A binder at this site has to contend with charged side chains of both signs and with the greasy patches that lie between them, on a surface made largely of helices and loops. The target was a Selenomonas EIIA 2 protein of the phosphoenolpyruvate-dependent sugar phosphotransferase system, and the binder was a nanobody, numbered sequentially here. All structures and outcomes below are computational predictions, not measurements, and it would take experiments to confirm them.

Target sequence: MFHENQIVFLEDSFSSKNEVIHHLTHRENSAVRDADQYERDVLEREASFATYTIDGVAMPHAKSEGVSTPFVAFARLKTPVRWGTEEGEDARMVFLIGVPKVGSTADNNLHLKILAALSKKLIHDEFRAQLSTANSTKDIYALLQEIEGAF

Starting nanobody: DVQLVESGGGLVHPGGSLRLSCAASGRTSDILTMGWFRQAPGKDREFVAAIKFIDGKTYYADSVQGRFTISRDNDKNSVYLQMNSLKPEDTAVYYCAALEGPLGGLDEDEVNYWGRGTQVTVSS

Co-folded model of the target and the binder:
Amino acid sequence: MFHENQIVFLEDSFSSKNEVIHHLTHRENSAVRDADQYERDVLEREASFATYTIDGVAMPHAKSEGVSTPFVAFARLKTPVRWGTEEGEDARMVFLIGVPKVGSTADNNLHLKILAALSKKLIHDEFRAQLSTANSTKDIYALLQEIEGAF
Amino acid sequence: DVQLVESGGGLVHPGGSLRLSCAASGRTSDILTMGWFRQAPGKDREFVAAIKFIDGKTYYADSVQGRFTISRDNDKNSVYLQMNSLKPEDTAVYYCAALEGPLGGLDEDEVNYWGRGTQVTVSS
């Protein structure tokens, strides 16, 4: 579910959350078979209710036919981007989440399990501080592996 | 393993007020957002209001903004919906919703637990 190549430190200045979402959904990712479809689905979900959570964290996500396997990507932004509807709701850490659309015989609630597992860690100031101050993608990956063990 | 029990529904005249309550019990420590949806006869269930537990921020559907207020009891896992200036269009079954994510309750597909609902009828 987590892969080190899906962890990135971005120094670019983005003018909107939609630009960040476009960038992240179009990065090389073997879990994504149709980046344009996945981007549309993430933007549609984001427009319904902004995914800013707390303390500079956002969790854009979608169930999409453009996703072949579940994944979580992580980006840390050098320049924060407005993500919520109110002042001060700027994201510096972005979790991009994708799950396949599934038929009646598969787990339609996998996105809920991923969101819940991430949220259990992200509500802790110490965990967010570790992500914010980590100096390598390997260190971020090790922290994210603690979440995967909860599945 | 989480149960949500609504109360406070009833019959009220247009312009009146009601206060809905929702009590959460069971394994409630993972709940991060609670809110309300409603369903009028023959219509899809729609978002009404939500409150995030982590920062207390509140969210409202445009149709209820300024008339409804969601609040939380900090000592209990209970949320309340104060409904003022009620209109016949507010007639619906009101459902309590709980999420294990900090994301708001606008997307019905992201709700982890639903209550059974309480009827609100606004009629002269």
């Amino acid at each position: 579910m987590f892969h080190e190549n899906q962890i990135v430190f971005l120094e670019d200045s983005f003018s909107s959350k939609n630009e960040v979402i476009h960038h992240l959904t179009h990065r090389e990712n073997s879990a994504v078979r149709d980046a344009d479809q996945y981007e549309r689905d993430v933007l549609e979900r984001e427009a319904s209710f902004a995914t800013y959570t707390i303390d500079g964290v956002a969790m854009p996500h979608a169930k999409s036919e453009g996703v072949s396997t579940p994944f979580v990507a992580f980006a840390r932004l050098k320049t924060p981007v407005r993500w919520g509807t109110e002042e001060g709701e700027d994201a510096r850490m972005v979790f991009l989440i994708g799950v396949p659309k599934v038929g009646s015989t598969a787990d339609n609630n996998l996105h809920l399990k991923i969101l819940a597992a991430l949220s259990k860690k992200l509500i802790h100031d110490e965990f967010r501080a570790q992500l914010s101050t980590a100096n390598s993608t390997k260190d971020i990956y090790a922290l994210l592996q603690e979440i995967e063990g909860a599945f | 393993d989480v149960q949500l029990v609504e109360s406070g529904g009833g019959l009220v005249h247009p312009g009146g007020s009601l206060r809905l309550s929702c009590a959460a019990s069971g394994r409630t420590s993972d709940i991060l957002t609670m809110g309300w949806f409603r369903q009028a006869p023959g219509k899809d269930r729609e978002f009404v209001a939500a409150i995030k537990f982590i920062d207390g921020k509140t969210y409202y559907a445009d149709s209820v903004q300024g008339r409804f207020t969601i609040s939380r009891d900090n000592d209990k896992n209970s949320v309340y919906l104060q409904m003022n200036s009620l209109k016949p269009e507010d007639t619906a079954v009101y459902y309590c919703a709980a999420l294990e994510g900090p994301l708001g309750g606008l997307d019905e597909d992201e709700v982890n637990y639903w209550g059974r609902g309480t009827q609100v009828t606004v009629s002269s």

The starting nanobody was the first lead, and each design made its swaps in the current lead.

With Asp30→Arg + Glu100→Leu, the modelled interface deteriorated. Asp30 in CDR1 had formed a salt bridge with the target's Lys120, whereas arginine only grazed target Ala116. Leu100 in CDR3 settled against that alanine, but this apparently could not make up for the lost charge pair.

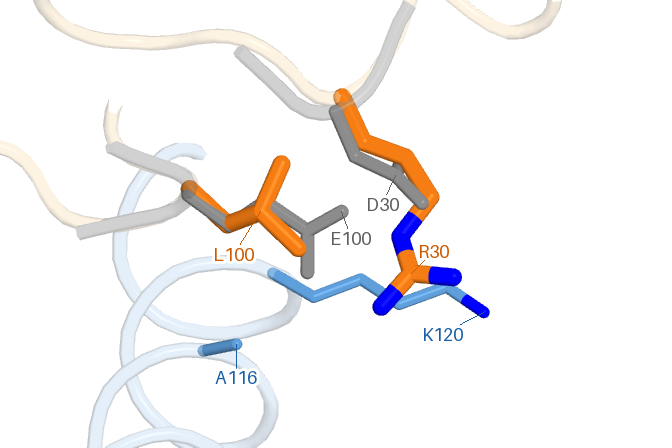
Asp30→Arg + Glu100→Leu near target Ala116 and Lys120, with old side chains gray, new ones orange and target residues blue. Dashes in these pictures mark polar contacts in a single prediction; the description keeps to bonds found in a majority of the models.

Leu106→Val + Glu110→Gln was disfavored by the calculation. Both swaps were in CDR3, where valine kept leucine's contact with target Phe49. Glu110 had made a salt bridge to target Arg45 and a hydrogen bond to target His61. Glutamine, similar in shape but neutral, made neither, which suggested that the charge mattered.

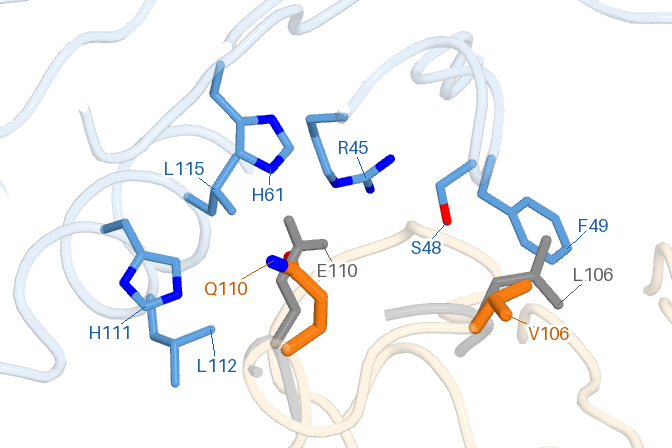
Leu106→Val + Glu110→Gln with target Arg45, Phe49 and His61.

For Leu103→Gly + Asn112→Asp, computed binding went down sharply. Leu103 in CDR3 had rested on the target's Thr51 and Leu115, and glycine offered only a backbone hydrogen bond to target Arg45. Binder position 112 stayed peripheral, while binder Asp109 lost its salt bridge to target Lys63. Removing the leucine probably left a gap and loosened the loop.

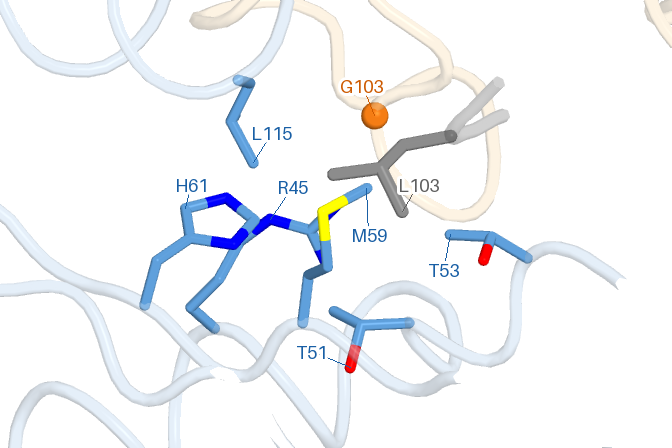
Leu103→Gly with target Arg45, Thr51 and Leu115.

Leu106→Pro + Asn112→Trp lowered computed binding. Proline lay against target Ser48 as well as Phe49, and tryptophan reached target Leu112 and Lys113. However, the bridge from binder Asp109 to target Lys63 disappeared, perhaps because the rigid proline or bulky indole shifted CDR3.

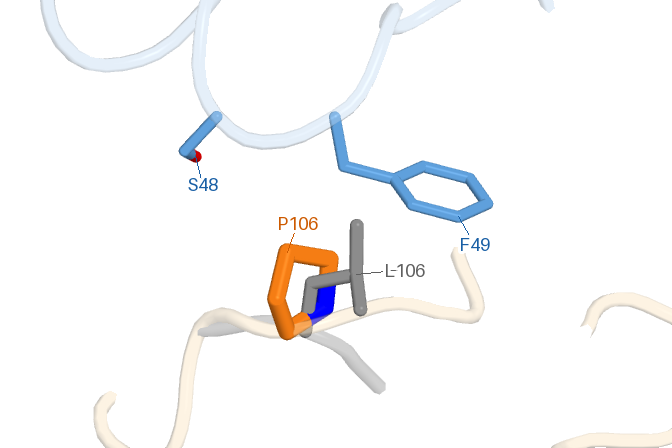
Leu106→Pro beside target Ser48 and Phe49.

Next came Asp30→Gln + Gly104→Tyr, which the calculation disfavored. Glutamine gave up the salt bridge to target Lys120, and the tyrosine in CDR3 merely brushed target Arg45 and Phe49, hardly more than glycine had managed. The ring seemed to add bulk without finding a seat.

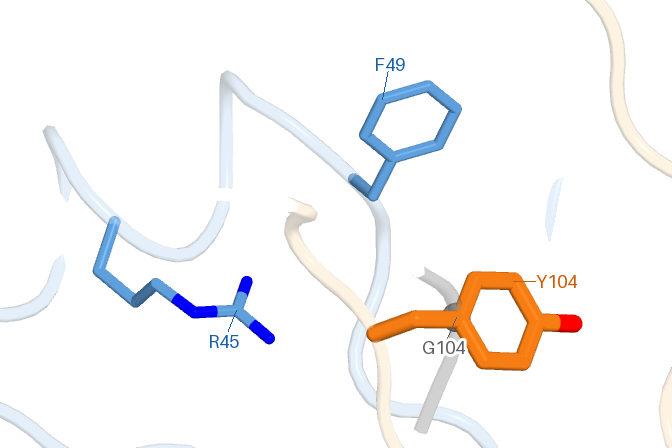
Gly104→Tyr near target Arg45 and Phe49.

In the design with Glu100→Thr + Leu103→Tyr, the modelled interface also deteriorated. Threonine stayed as loosely engaged as glutamate, while tyrosine kept leucine's partners and added target Thr53 and His61. In CDR2, binder Tyr59 gained a hydrogen bond to target Glu89, but Lys57 lost its salt bridge to target Glu86, which may have outweighed the gains.

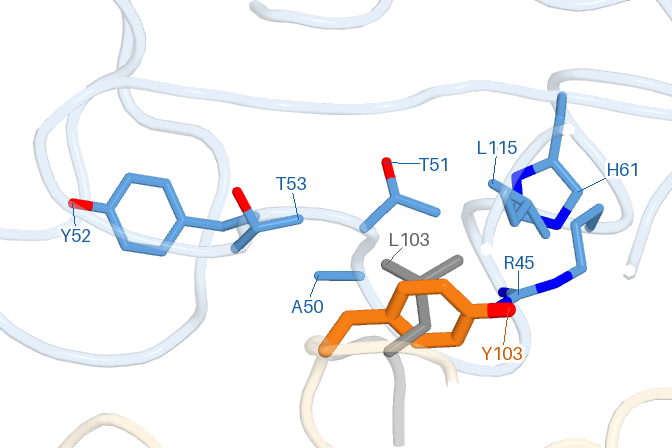
Leu103→Tyr among target Thr51, Thr53, His61 and Leu115.

Phe53→Leu + Pro102→Leu improved the modelled interface and became the current lead. Binder position 53 in CDR2 had no lasting target contact either way. In CDR3, Pro102 had touched target Thr53 and Ser119; leucine also reached target Ile54 and Ile123, and its backbone hydrogen-bonded to Ser119. Covering those isoleucines was the likely benefit, even though binder Tyr59 and Leu106 slipped off target Phe49.

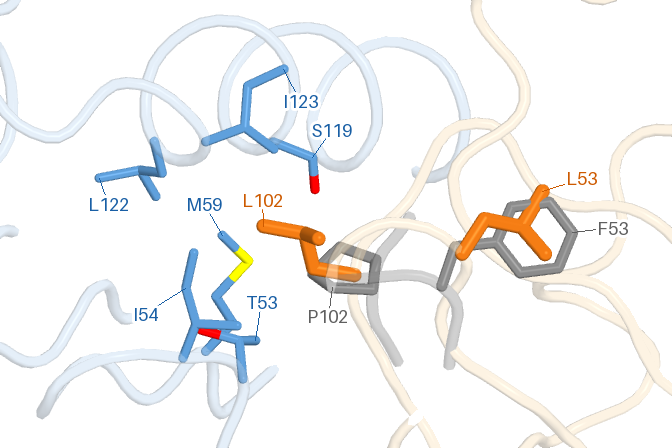
Phe53→Leu + Pro102→Leu with target Thr53, Ile54, Ser119 and Ile123.

Gly101→Arg + Gly104→Phe was strongly disfavored by the calculation. Where the CDR3 glycines had made little contact, arginine met target Leu115 and phenylalanine met target Phe49. But the new positive charge sat close to target Arg45, and binder Asp109 lost its backbone hydrogen bond to target His111. Repulsion and crowding were both plausible causes.

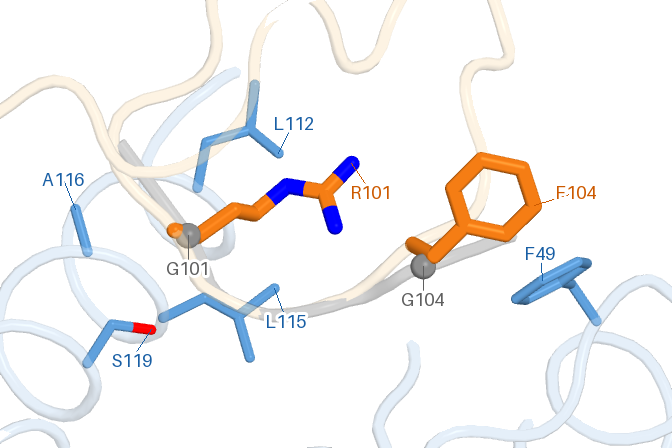
Gly101→Arg + Gly104→Phe near target Phe49 and Leu115.

With Lys52→Tyr + Gly105→Gln, computed binding went up, and both swaps were carried forward. Tyrosine in CDR2 preserved lysine's hydrogen bond to the backbone of target Thr53 and also leaned on that residue. Gly105 in CDR3 had only skimmed the surface, whereas glutamine lay against target Phe49 and hydrogen-bonded to target Thr85 and the Ala50 backbone. Either swap could have supplied the gain.

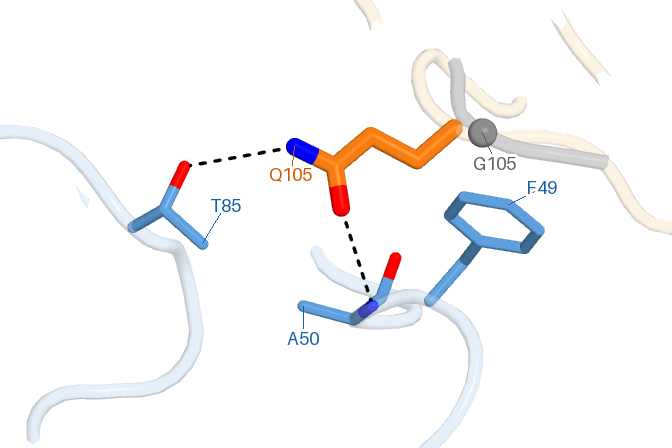
Gly105→Gln with target Phe49, Ala50 and Thr85.

For Gly101→Val + Leu103→Lys, the modelled interface deteriorated badly. Valine added contact with target Leu115 and Ala116, but lysine abandoned leucine's hold on target Thr51, Met59 and Leu115. Although it hydrogen-bonded to target His61, it brought a positive charge near target Arg45, a likely penalty. Neighboring CDR3 hydrogen bonds broke too.

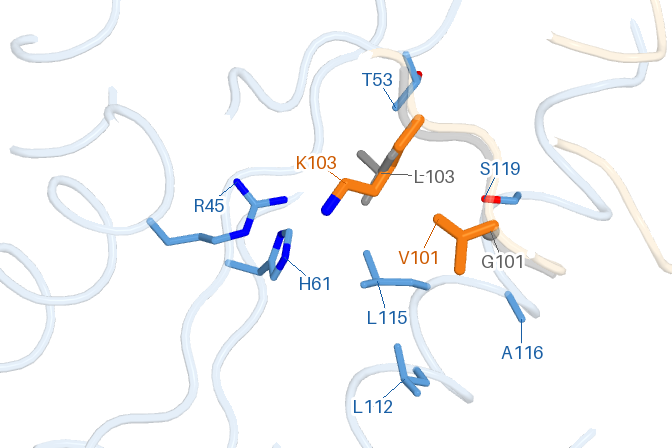
Gly101→Val + Leu103→Lys with target Arg45, His61, Leu115 and Ala116.

Tyr59→Lys + Glu110→Asp was favored by the calculation and became the current lead. Tyr59 had hydrogen-bonded to target Glu89, while lysine formed salt bridges with both Glu86 and Glu89, a natural match for that acidic loop. The shorter aspartate kept the links to target Arg45 and His61 and sat snugly against the histidine. Binder Tyr52 let go of target Thr53, but the Gly104 backbone gained a hydrogen bond to target Arg45.

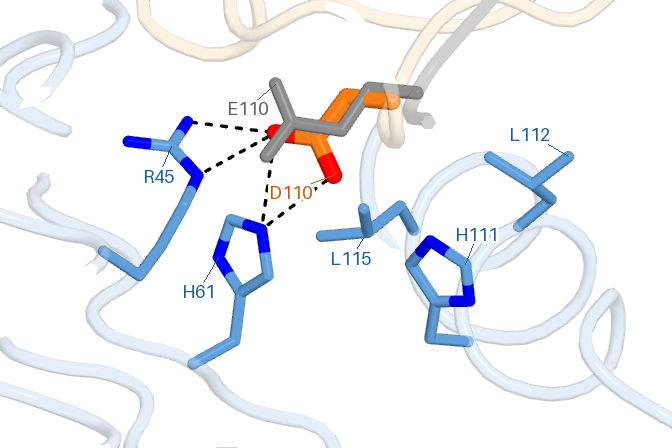
Glu110→Asp with target Arg45 and His61.

Asp30→Gln + Asp110→Tyr sent computed binding far down. Tyrosine still hydrogen-bonded to target Arg45 and His61 and spread onto target His111 and Leu112, yet the salt bridges to Arg45 and Lys120 were gone. Binder Asp107 also lost target Arg45 and Ser48. Broader contact appeared to be a poor substitute for complementary charge.

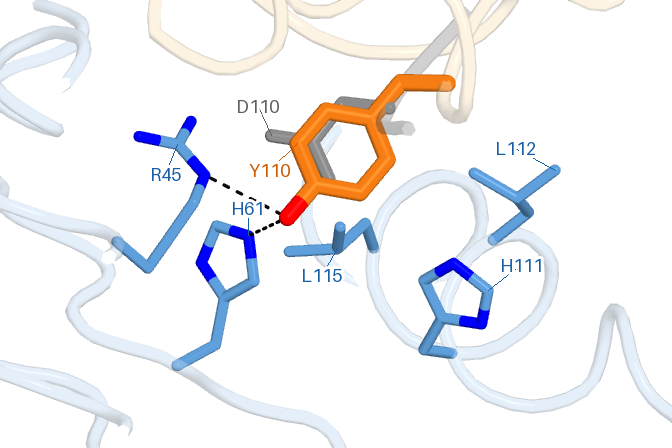
Asp110→Tyr among target Arg45, His61, His111 and Leu112.

Ile54→Thr + Leu106→Val was heavily disfavored in the calculation. The binder's Ile54 in CDR2 had nestled against target Ile123, and the smaller, polar threonine made no stable contact. Valine still reached target Phe49, so the lost hydrophobic pairing was the more visible explanation, though valine could have contributed.

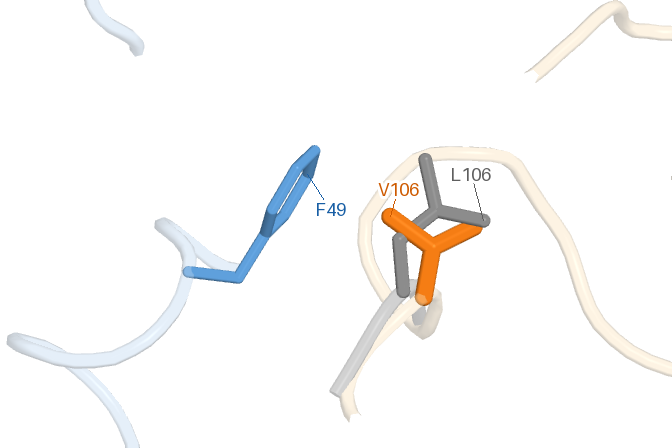
Leu106→Val beside target Phe49.

Leu32→Thr + Leu103→Arg brought a large drop in computed binding. Leu32 in CDR1 had covered target Ser119 and Ile123, and threonine held neither. Leu103 was only lightly engaged in this lead; arginine contacted target Thr53, with a backbone hydrogen bond, but binder Lys57 and Lys59 lost their bridges to target Glu89. Both the hydrophobic and the ionic losses probably hurt.

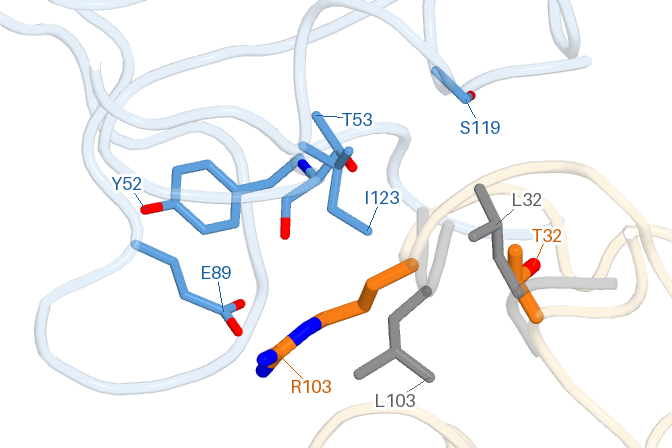
Leu32→Thr + Leu103→Arg with target Thr53, Glu89, Ser119 and Ile123.

After Asp30→Glu + Leu102→Val, the modelled interface deteriorated markedly. Glutamate preserved the salt bridge to target Lys120. Valine kept target Thr53 and Ser119, adding a backbone hydrogen bond to the serine, but fell short of target Ile54, as proline had. That pointed to leucine's reach, although the longer acid may also have carried a cost.

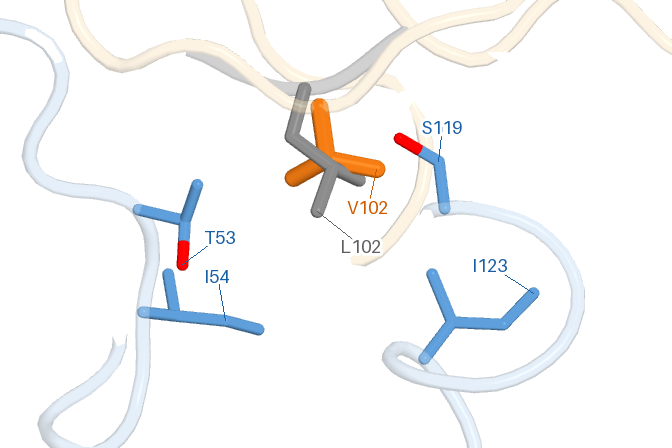
Leu102→Val with target Thr53, Ile54 and Ser119.

Asp109→Thr + Val111→Met, both in CDR3, cut computed binding steeply. Threonine retained the backbone hydrogen bond to target His111, and methionine, like valine, only grazed target Leu112. Binder Asp110 sat less closely against target His61, but the contacts did not explain so large a drop.

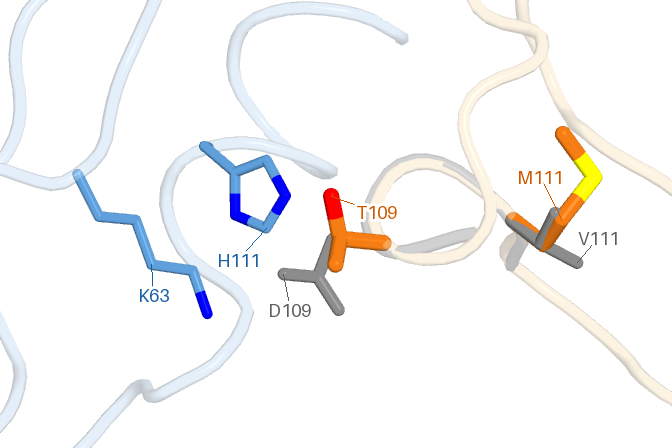
Asp109→Thr + Val111→Met near target Lys63 and His111.

Asp107→Phe + Asp110→Ser was a pairing that the calculation strongly disfavored. Phenylalanine lay against target Arg45 and Ser48 but could not replace aspartate's hydrogen bond to the serine. Binder Ser110 lost both the salt bridge to Arg45 and the hydrogen bond to target His61. Stripping the acids from around that arginine probably did the damage.

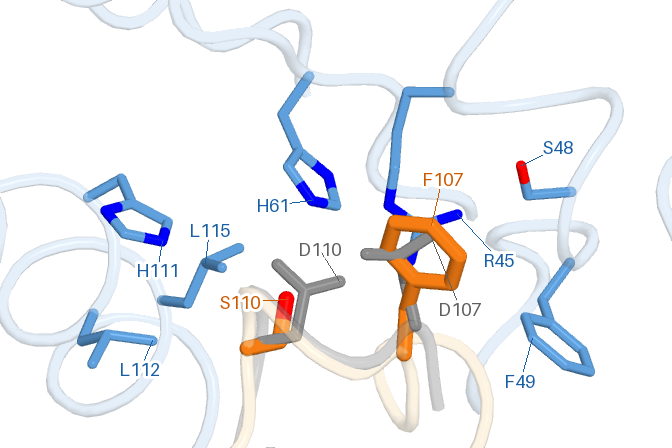
Asp107→Phe + Asp110→Ser with target Arg45, Ser48 and His61.

The best design overall combined Lys52→Tyr + Phe53→Leu + Tyr59→Lys + Pro102→Leu + Gly105→Gln + Glu110→Asp. Its computed binding was far above that of the starting nanobody, and its interface was predicted with confidence.

Final nanobody: DVQLVESGGGLVHPGGSLRLSCAASGRTSDILTMGWFRQAPGKDREFVAAIYLIDGKTKYADSVQGRFTISRDNDKNSVYLQMNSLKPEDTAVYYCAALEGLLGQLDEDDVNYWGRGTQVTVSS

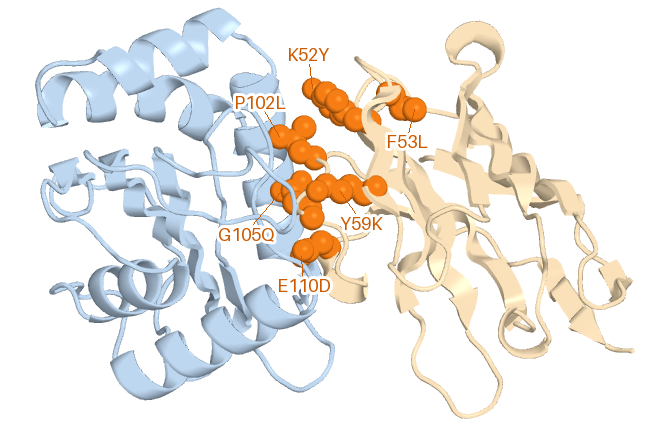
The final complex, with the target pale blue, the binder pale orange and side chains that differ from the start as orange spheres.

Because swaps came in pairs, the preferences at individual positions remain inferences. The predictions favored matching each charged patch: an acid at binder position 110 for target Arg45 and His61, supported by aspartates at 107 and 109; aspartate at 30 for target Lys120; and lysines at 57 and 59 for the target's Glu86 and Glu89 loop. They also favored sizeable aliphatic side chains, with binder Leu32, Ile54 and Leu102 covering the patch around target Ile54, Ser119 and Ile123, and binder Leu106 on target Phe49. Leucine at binder position 103 was never bettered, and glutamine at 105 was accommodated, though its contact shifted to target Leu115 in the final model.

The predictions went against positive charge near target Arg45, neutral replacements for the interface acids, shorter side chains on the hydrophobic patches, and added bulk at binder Gly101 or Gly104, even when the new residue touched more of the target.